Reshaping an antibody against a FeoA family protein

The target is a bacterial protein of the FeoA family, whose members are associated with ferrous iron uptake. The antibody's site spans its N-terminus, neighbouring strands, and nearby helix and loop residues.

Target sequence: MVPLAMCKEGEKVVVKGITGGRGIRTRLEGLGIVPGTVMEVLKSGPGPVVVKINGSRVALGFGEAMKIYVEEGA

Starting antibody Fv: VH: EVQLVESGGGLVKPGGSLRLSCAASGFTFSNSAMHWVRQTPEKRLEWVATIRGKSGSSYFPDSVKGRFTISRDNAKNSLYLQMNSLRAEDTAVYYCARAKTVKTPGGLDVMDVWGQGTTVTVSS VL: DIVMTQTPLSLSVTPGQPASISCKSSQRVPEIWDYTMLNWYLQKPGQSPQLLIYYVSNRASGVPDRFSGSGSGTDFTLKISRVEAEDVGVYYCMQFEGMSYTFGGGTKVEIK

Here is the predicted structure of the unmutated complex.
């Protein structure tokens, strides 16, 4: 498993976990990012990471994307 | 029983190349990320490479990035490490190890099974 | 750069006596959800490393209950409540951070 920030454009990934305190977990959960969430990486770093979740585009800061651990989709 | 068997170690001159193999059995190889970890003559353990099971995405520490490549043949249950531009500090016993998913909400991984190792010596 | 410091470097123990090994990280060890990414390995003489403890305190399959792990943040401890002859070897802690694995320098355990 790897941080989302280290994934390549075009990868389809599944969220495995989030590091950090309750504040960042709550914010990411509010964006629909929880264990089991499927994402497609549309833009990778350096800088903001853009993912597609349920048809919507979500932009994440590099630091946030480093706290989201993912694995290969099914 | 889960088994990993490394081969391809030997004596090589600085600047040379060597290809290591790891034969896997007793588990669904394509479902597991695989690692190479080396043990120096001073008995330090150093992570060398990781490859993901399905996508084949690979990751390396800076010490070997650009010199080493990792690959897998899922049809042959085989893992490989191609080592180029070898240096004396690459002298080590090289182990392959598998990632096993443990029971956690996200399905987190551990390195649970390691092979017996193959010895690489880089010397004039 | 992450540095994992183990103490002591070597330990000579009378059979049946306890042993304690410290692992200190230069940075806080990551927590993914409620799991701290700190593992322990044992390399017995002439063998490859074997998983002993994962995520601070969980014993791997077949590991006797005389082995226990604890700690948080940067400070972690492996304890052996009663050392047996089969416990001889080199113990390594390891952390996973980002996509990198970092091992401690090892602690050699011997029987007096």
């Amino acid at each position: 498993m790897v941080p989302l920030a280290m994934c390549k454009e075009g990868e389809k990934v599944v969220v495995k976990g989030i590091t950090g305190g309750r504040g960042i977990r709550t914010r990411l959960e509010g964006l629909g990012i929880v264990p089991g969430t499927v994402m497609e990486v549309l833009k990778s770093g350096p800088g903001p990471v853009v993912v597609k979740i349920n048809g919507s585009r979500v932009a994440l800061g590099f630091g946030e994307a480093m706290k989201i651990y993912v694995e290969e989709g099914a | 029983e889960v088994q990993l068997v490394e081969s391809g170690g030997g004596l090589v001159k600085p600047g040379g190349s060597l290809r290591l193999s790891c034969a896997a059995s007793g588990f669904t190889f394509s479902n597991s990320a695989m690692h190479w970890v080396r043990q120096t003559p001073e008995k330090r353990l150093e992570w060398v490479a990781t490859i993901r099971g399905k996508s084949g995405s690979s990751y390396f520490p800076d010490s070997v990035k650009g010199r080493f490549t990792i690959s897998r043949d899922n049809a042959k249950n085989s893992l490989y490490l191609q080592m180029n531009s070898l240096r004396a500090e690459d002298t080590a016993v090289y182990y392959c190890a598998r990632a096993k998913t443990v029971k956690t909400p996200g399905g987190l991984d551990v390195m649970d099974v390691w092979g017996q190792g193959t010895t690489v010596t880089v010397s004039s | 750069d992450i540095v994992m410091t183990q103490t002591p470097l070597s330990l000579s123990v009378t059979p049946g006596q306890p042993a304690s090994i410290s692992c200190k990280s230069s940075q806080r060890v990551p927590e993914i959800w409620d799991y701290t990414m700190l593992n322990w390995y044992l390399q017995k003489p002439g063998q490859s490393p074997q998983l002993l403890i994962y995520y601070v305190s969980n014993r791997a399959s077949g590991v006797p209950d005389r082995f226990s792990g604890s700690g948080s943040g940067t400070d972690f401890t492996l304890k052996i409540s009663r050392v047996e002859a089969e416990d001889v070897g080199v113990y390594y802690c390891m952390q996973f951070e980002g996509m990198s694995y970092t091992f401690g320098g090892g602690t050699k355990v011997e029987i007096k």

Every structure and outcome here comes from computed models of the complex rather than from measurement. Antibody residues are labelled VH or VL and numbered sequentially along each chain. Each round mutates the baseline, the best design so far, and is compared with it.

Round 1 changes VH Lys54 to Tyr. The lysine rests against target Glu72 and hydrogen-bonds to it through the backbone. Modelled against the target, the variant shows essentially no change in affinity. Tyrosine repeats both contacts, and the baseline stays.

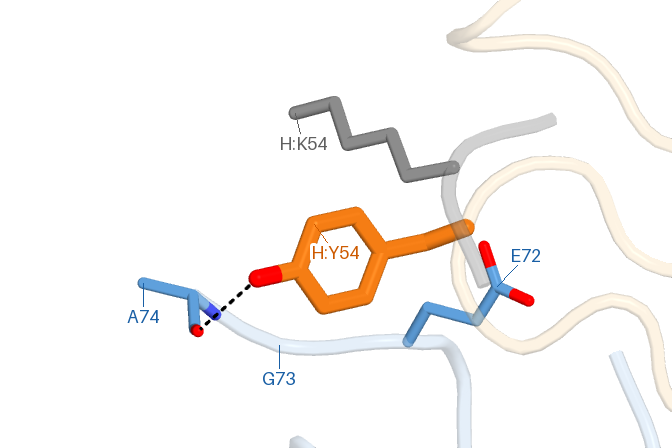
VH Lys54 to Tyr near target Glu72, Gly73 and Ala74, with the old side chain gray, the new one orange and target residues blue. The close-ups each come from a single predicted structure, whose polar contacts are dashed; the text counts only contacts that most of the models share.

Round 2 pairs VH Tyr59 to Leu with VL Phe96 to Tyr. Tyr59 touches target Val2, and Phe96 lies against target Met1 and Tyr69. I'd call the pair neutral for predicted binding. Tyr96 adds a hydrogen bond to the Met1 backbone, while Leu59 only grazes the target. A gain and a loss may cancel; neither mutation is kept.

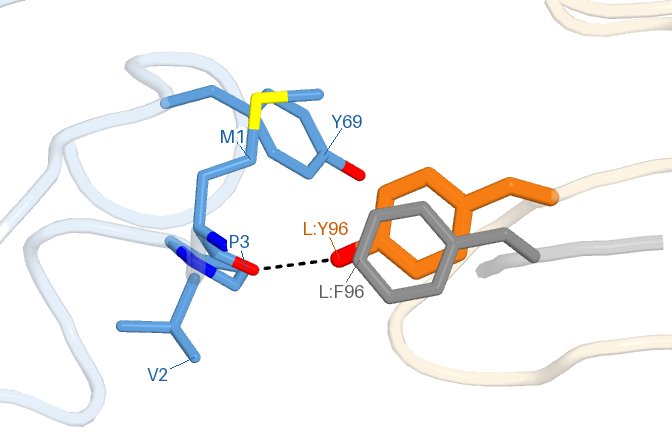
VL Phe96 to Tyr beside target Met1, Val2, Pro3 and Tyr69.

Round 3 changes VH Lys54 to Asn, again beside target Glu72. This leaves predicted binding about the same, so lysine stays. Asparagine loses the packing but retains the backbone bond, suggesting that the side chain matters little.

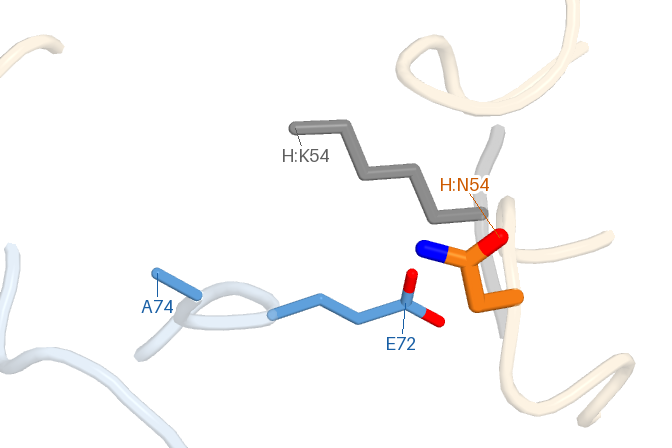
VH Lys54 to Asn near target Glu72 and Ala74.

Round 4 combines VH Pro105 to Arg with VL Pro30 to Leu. Neither proline touches the target consistently. The variant shows a large predicted gain in affinity and becomes the baseline. Arg105 forms a salt bridge with target Glu29, and Leu30 settles against target Thr19 and Tyr69. Charge pairing and nonpolar burial could both contribute, but their shares cannot be separated.

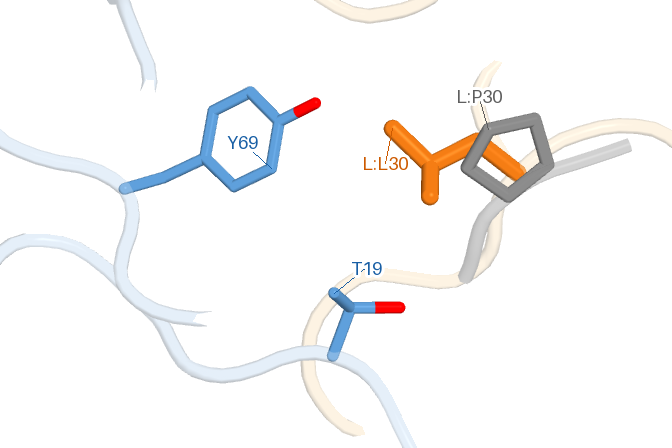
VL Pro30 to Leu beside target Thr19 and Tyr69.

Round 5 changes VL Ile32 to Met, where isoleucine sits against target Gly17 and Tyr69. I'd call this a heavy loser for predicted binding, and it is dropped. Methionine keeps those contacts and reaches target Met1, but the VH Arg105 salt bridge disappears, as does VL Trp33's hold on target Lys16. The shorter, branched isoleucine may seat the neighbouring loops better.

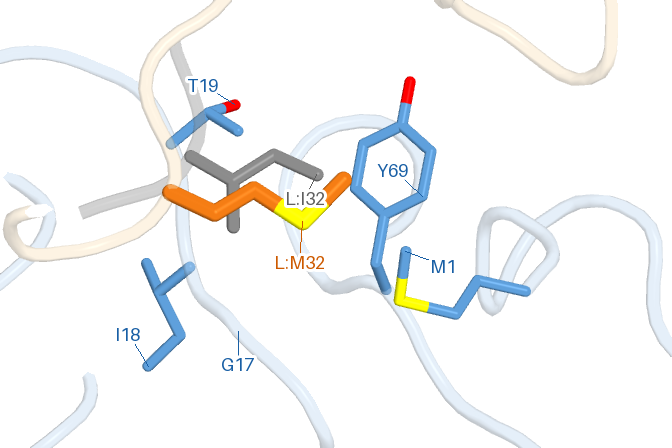
VL Ile32 to Met among target Met1, Gly17, Ile18, Thr19 and Tyr69.

Round 6 pairs VH Gly53 to Asn with VL Trp33 to Val. The glycine backbone bonds to target Glu72; the tryptophan spreads across target Lys16, Gly17, Ile18, Arg25 and Pro35, hydrogen-bonding as well. The pair makes predicted binding weaker and is discarded. Asn53 keeps the backbone bond, but Val33 merely brushes Lys16 and Gly17, and the VH Arg105 bridge goes. Valine is probably too small for this patch, though it is not tested alone.

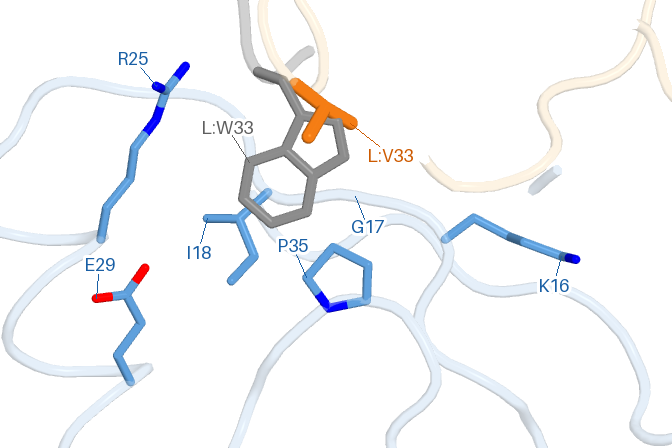
VL Trp33 to Val with target Lys16, Gly17, Ile18, Arg25, Glu29 and Pro35.

Round 7 changes VH Arg105 to Ser and VL Gly98 to Glu. Arg105 pairs with target Glu29, and the Gly98 backbone bonds to target Tyr69. The computed result is a loss in affinity, so the baseline holds. Glu98 keeps its bond and reaches target Met66, but Ser105 has no lasting contact and VH Arg52 loses salt bridges. Lost charge pairing is a plausible cause.

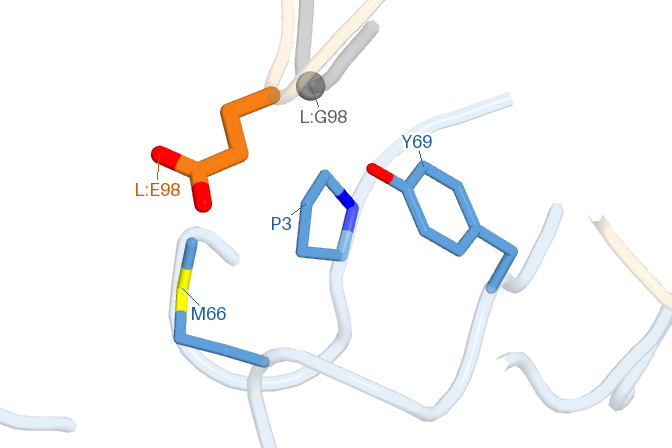
VL Gly98 to Glu near target Pro3, Met66 and Tyr69.

Round 8 changes VH Asp109 to Tyr. The aspartate sits close to target Glu71, also negatively charged. I'd call this a winner for predicted binding, and it joins the baseline. Tyrosine lies against target Met1, Lys16 and Glu71, and the VH Gly107 backbone gains a bond to Lys16. The mutation likely relieves repulsion while burying more surface.

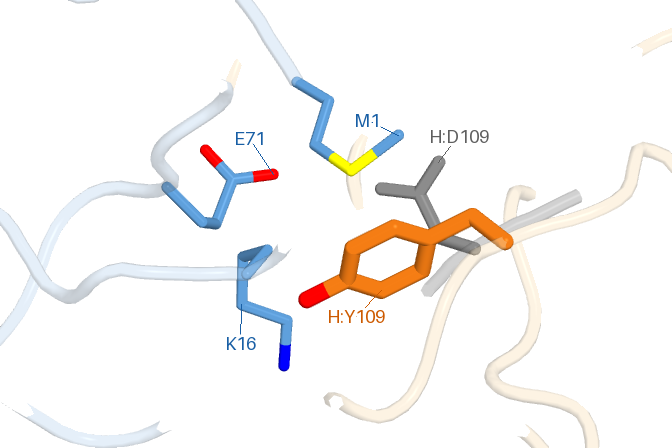
VH Asp109 to Tyr beside target Met1, Lys16 and Glu71.

Round 9 combines VH Lys54 to Tyr with VH Tyr109 to Trp. The Lys54 backbone bonds to target Glu72, while Tyr109 covers target Met1, Lys16 and Glu71. The pair makes predicted binding much weaker and is dropped. Tyr54 keeps its bond; Trp109 hydrogen-bonds to Glu71 but leaves Lys16. Since Tyr54 alone is neutral in round 1, the bulkier ring at 109 is the likelier cause.

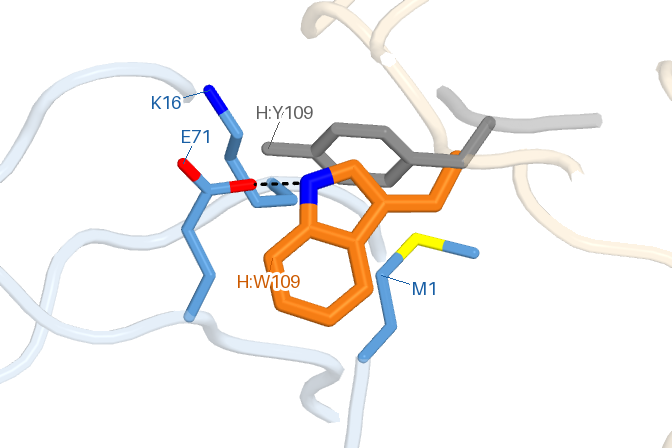
VH Tyr109 to Trp beside target Met1, Lys16 and Glu71.

Round 10 changes VH Ser32 to Tyr, at a position without regular target contact. Modelled against the target, the variant loses affinity and is set aside. Tyrosine makes no regular contact either, so the contacts do not explain the loss.

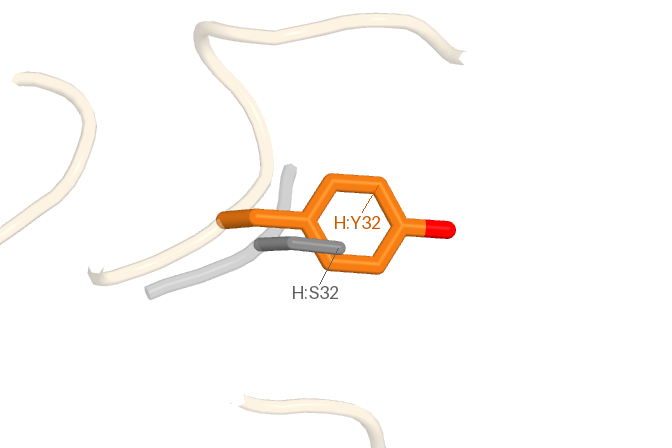
VH Ser32 to Tyr, with no target residue near enough to draw.

Round 11 changes VH Arg52 to His and VH Leu108 to His. Arg52 bridges to target Glu11 and Glu71 and touches Glu72; Leu108 rests on target Met1 and Lys16. I'd call the pair a severe loser for predicted binding, and the baseline stands. The antibody cannot be placed reliably, so its new contacts are unknown. Giving up a positive charge and a nonpolar contact together may cost too much.

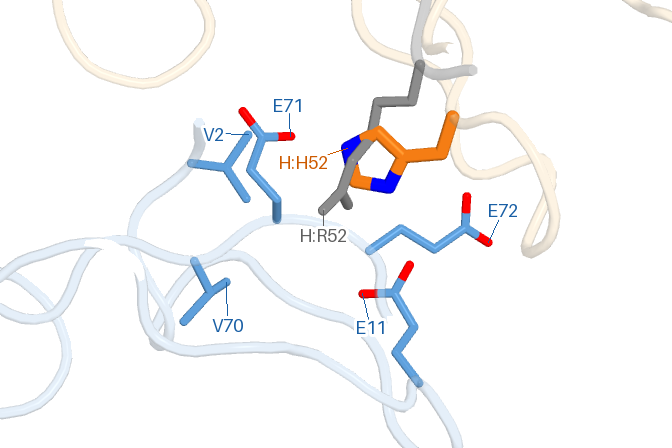
VH Arg52 to His near target Val2, Glu11, Val70, Glu71 and Glu72.

Round 12 pairs VH Ser55 to Asp with VH Arg105 to Met. Ser55 hydrogen-bonds to target Glu72, and Arg105 meets target Glu29 and Pro35, close to the target's positive Arg25. The mutations make predicted binding much weaker and are rejected. The modelled arrangement is again too uncertain to read, but aspartate might repel Glu72, and methionine cannot form a salt bridge.

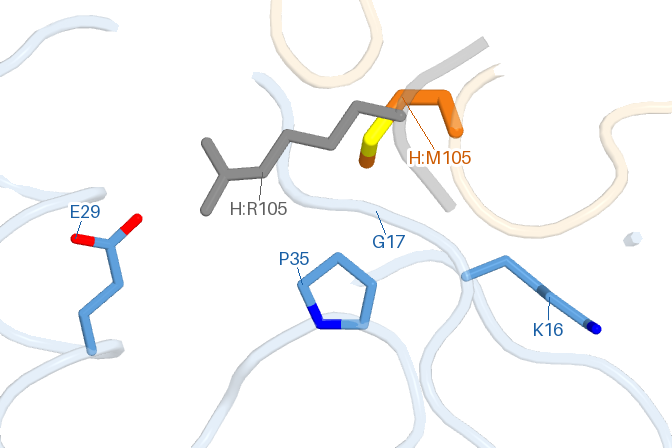
VH Arg105 to Met near target Lys16, Gly17, Glu29 and Pro35.

Round 13 changes VH Gly53 to Ser and VL Glu97 to His. Gly53 has its backbone bond to target Glu72, and Glu97 just grazes target Tyr69. The variant shows a predicted gain in affinity, and both mutations carry forward. Ser53 adds a side-chain hydrogen bond to Glu72, VH Tyr109 gains one to target Lys16, and His97 remains peripheral. The added bonds, the removal of a negative charge, or both may help.

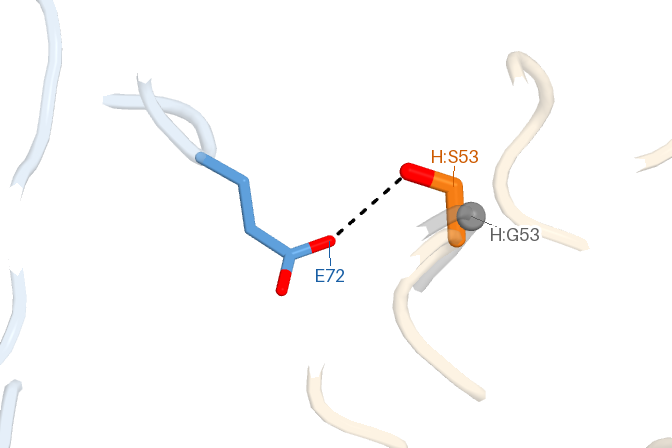
VH Gly53 to Ser beside target Glu72.

Round 14 changes VH Lys54 to Arg, where the backbone still bonds to target Glu72. I'd call it neutral for predicted binding, so lysine remains. Arginine keeps the bond and leans on Glu72 without forming a salt bridge, again suggesting a tolerant position.

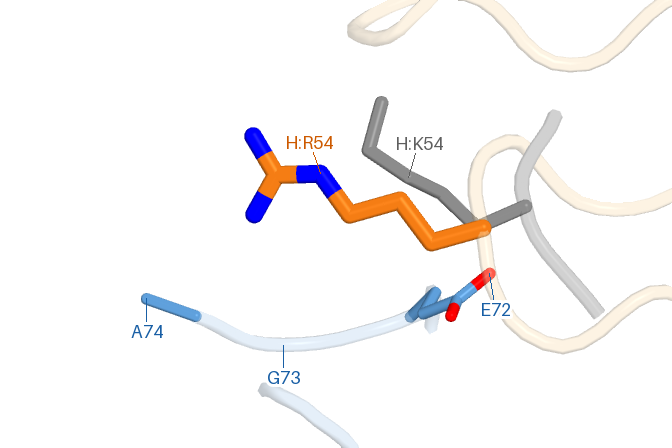
VH Lys54 to Arg near target Glu72, Gly73 and Ala74.

Round 15 combines VH Tyr109 to Gly with VL His97 to Phe. Tyr109 engages target Met1, Lys16 and Glu71, whereas His97 skims target Tyr69. The pair makes predicted binding far weaker and is discarded. Phe97 still only skims, Gly109 scarcely reaches Met1, and salt bridges to target Glu29 and Glu71 vanish. The tyrosine ring may support the surrounding interface, although an effect of Phe97 cannot be excluded.

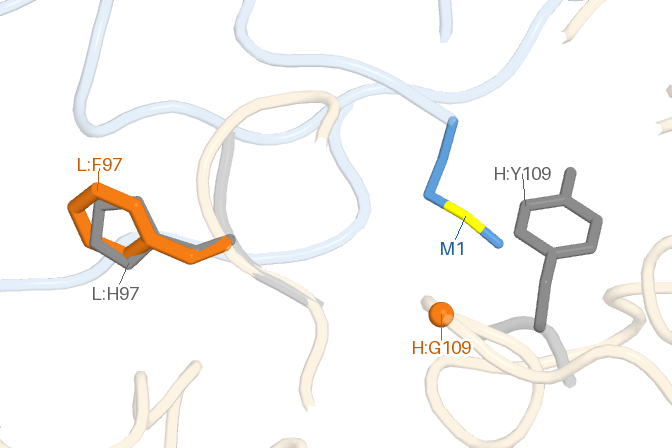
VH Tyr109 to Gly and VL His97 to Phe with target Met1, the old binder overlaid on the new pose.

Round 16 pairs VH Ser32 to Tyr with VH Arg52 to Asn. Ser32 has no lasting contact, while Arg52 meets target Glu11, Glu71 and Glu72. The computed result is a gain in affinity, making this the baseline. Tyr32 stays unengaged, but the contacts around Glu72 rearrange: Asn52 bonds to its backbone, VH Ser57 packs against it and VH Tyr59 hydrogen-bonds to it, while VH Ser53 and Lys54 let go. VH Tyr109 also bonds to Glu71. Given round 10, the smaller Asn52 seems the likelier contributor, though it is never tested alone.

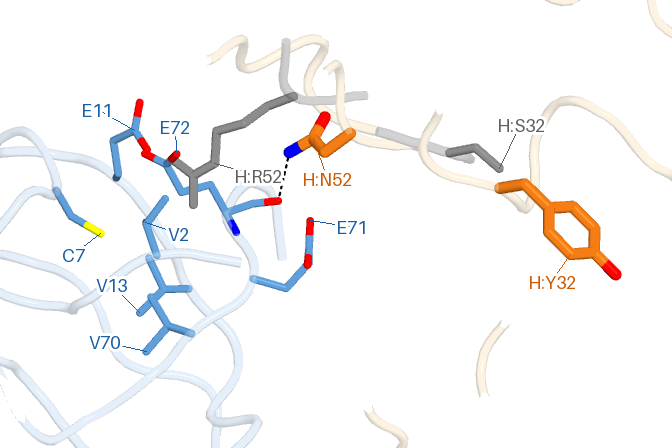
VH Arg52 to Asn and VH Ser32 to Tyr, with target residues including Val2, Glu11, Glu71 and Glu72.

Round 17 changes VH Tyr59 to Thr and VL Gly98 to Pro. Tyr59 touches target Val2 and bonds to target Glu72; the Gly98 backbone bonds to target Tyr69. I'd call the pair a major loser for predicted binding, and it is dropped. Thr59 hardly reaches Val2, and the Glu72 network comes apart. Pro98 rests on target Met1 and Tyr69 but loses the hydrogen bond. Threonine's short reach and proline's constrained backbone, which lacks an amide hydrogen, may both matter.

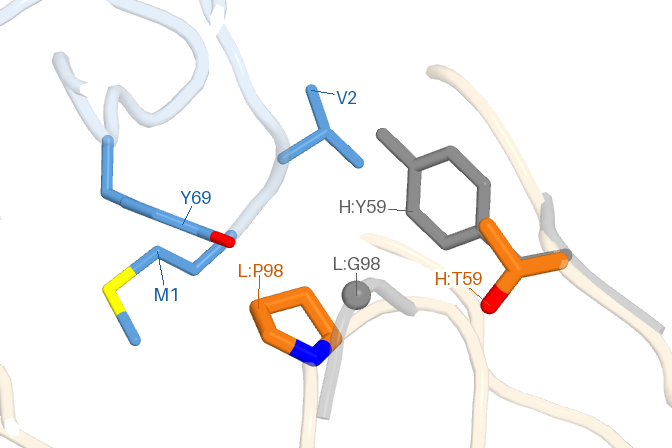
VL Gly98 to Pro and VH Tyr59 to Thr with target Met1, Val2 and Tyr69, the old binder overlaid on the new pose.

The best design overall is the round 16 baseline, predicted with a confident interface to bind far better than the start. Its VH carries Ser32 to Tyr, Arg52 to Asn, Gly53 to Ser, Pro105 to Arg and Asp109 to Tyr, and its VL carries Pro30 to Leu and Glu97 to His.

Final sequence: VH: EVQLVESGGGLVKPGGSLRLSCAASGFTFSNYAMHWVRQTPEKRLEWVATINSKSGSSYFPDSVKGRFTISRDNAKNSLYLQMNSLRAEDTAVYYCARAKTVKTRGGLYVMDVWGQGTTVTVSS VL: DIVMTQTPLSLSVTPGQPASISCKSSQRVLEIWDYTMLNWYLQKPGQSPQLLIYYVSNRASGVPDRFSGSGSGTDFTLKISRVEAEDVGVYYCMQFHGMSYTFGGGTKVEIK

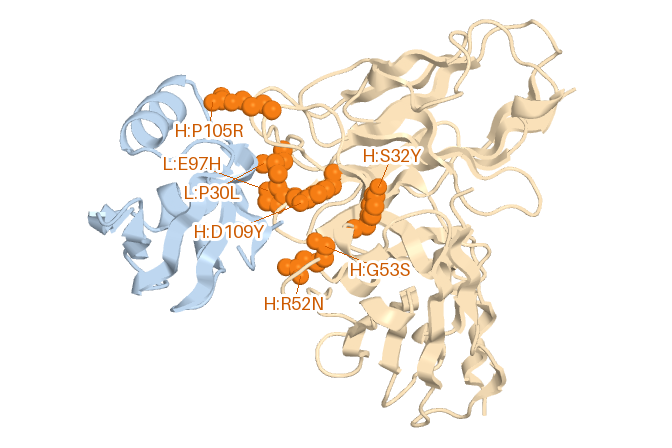
The whole final complex, with the target pale blue, the binder pale orange and side chains that differ from the start as orange spheres.

The predictions favor a binder that covers target Met1, Tyr69 and the stretch from Lys16 to Thr19 with well-fitting aromatic and aliphatic side chains. Tyrosine at VH 109 has the most direct support, joined by VH Leu108 and VL Leu30, Ile32, Trp33 and Phe96. Around this core, the favored design pairs VH Arg105 with target Glu29 and retains VL Asp34, never varied, opposite target Arg25. It holds target Glu72 with uncharged polar residues, VH Asn52, Ser57 and Tyr59, and target Tyr69 with the backbone of VL Gly98. VH 54 tolerates every replacement tried alone.

The predictions disfavor aspartate at VH 109 and methionine at VL 32. With less certainty, because these mutations come in pairs, they also argue against glycine or tryptophan at VH 109, shrinking VL Trp33, removing the charge at VH 105, an acid at VH 55, histidines at VH 52 and 108, and threonine at VH 59 with proline at VL 98.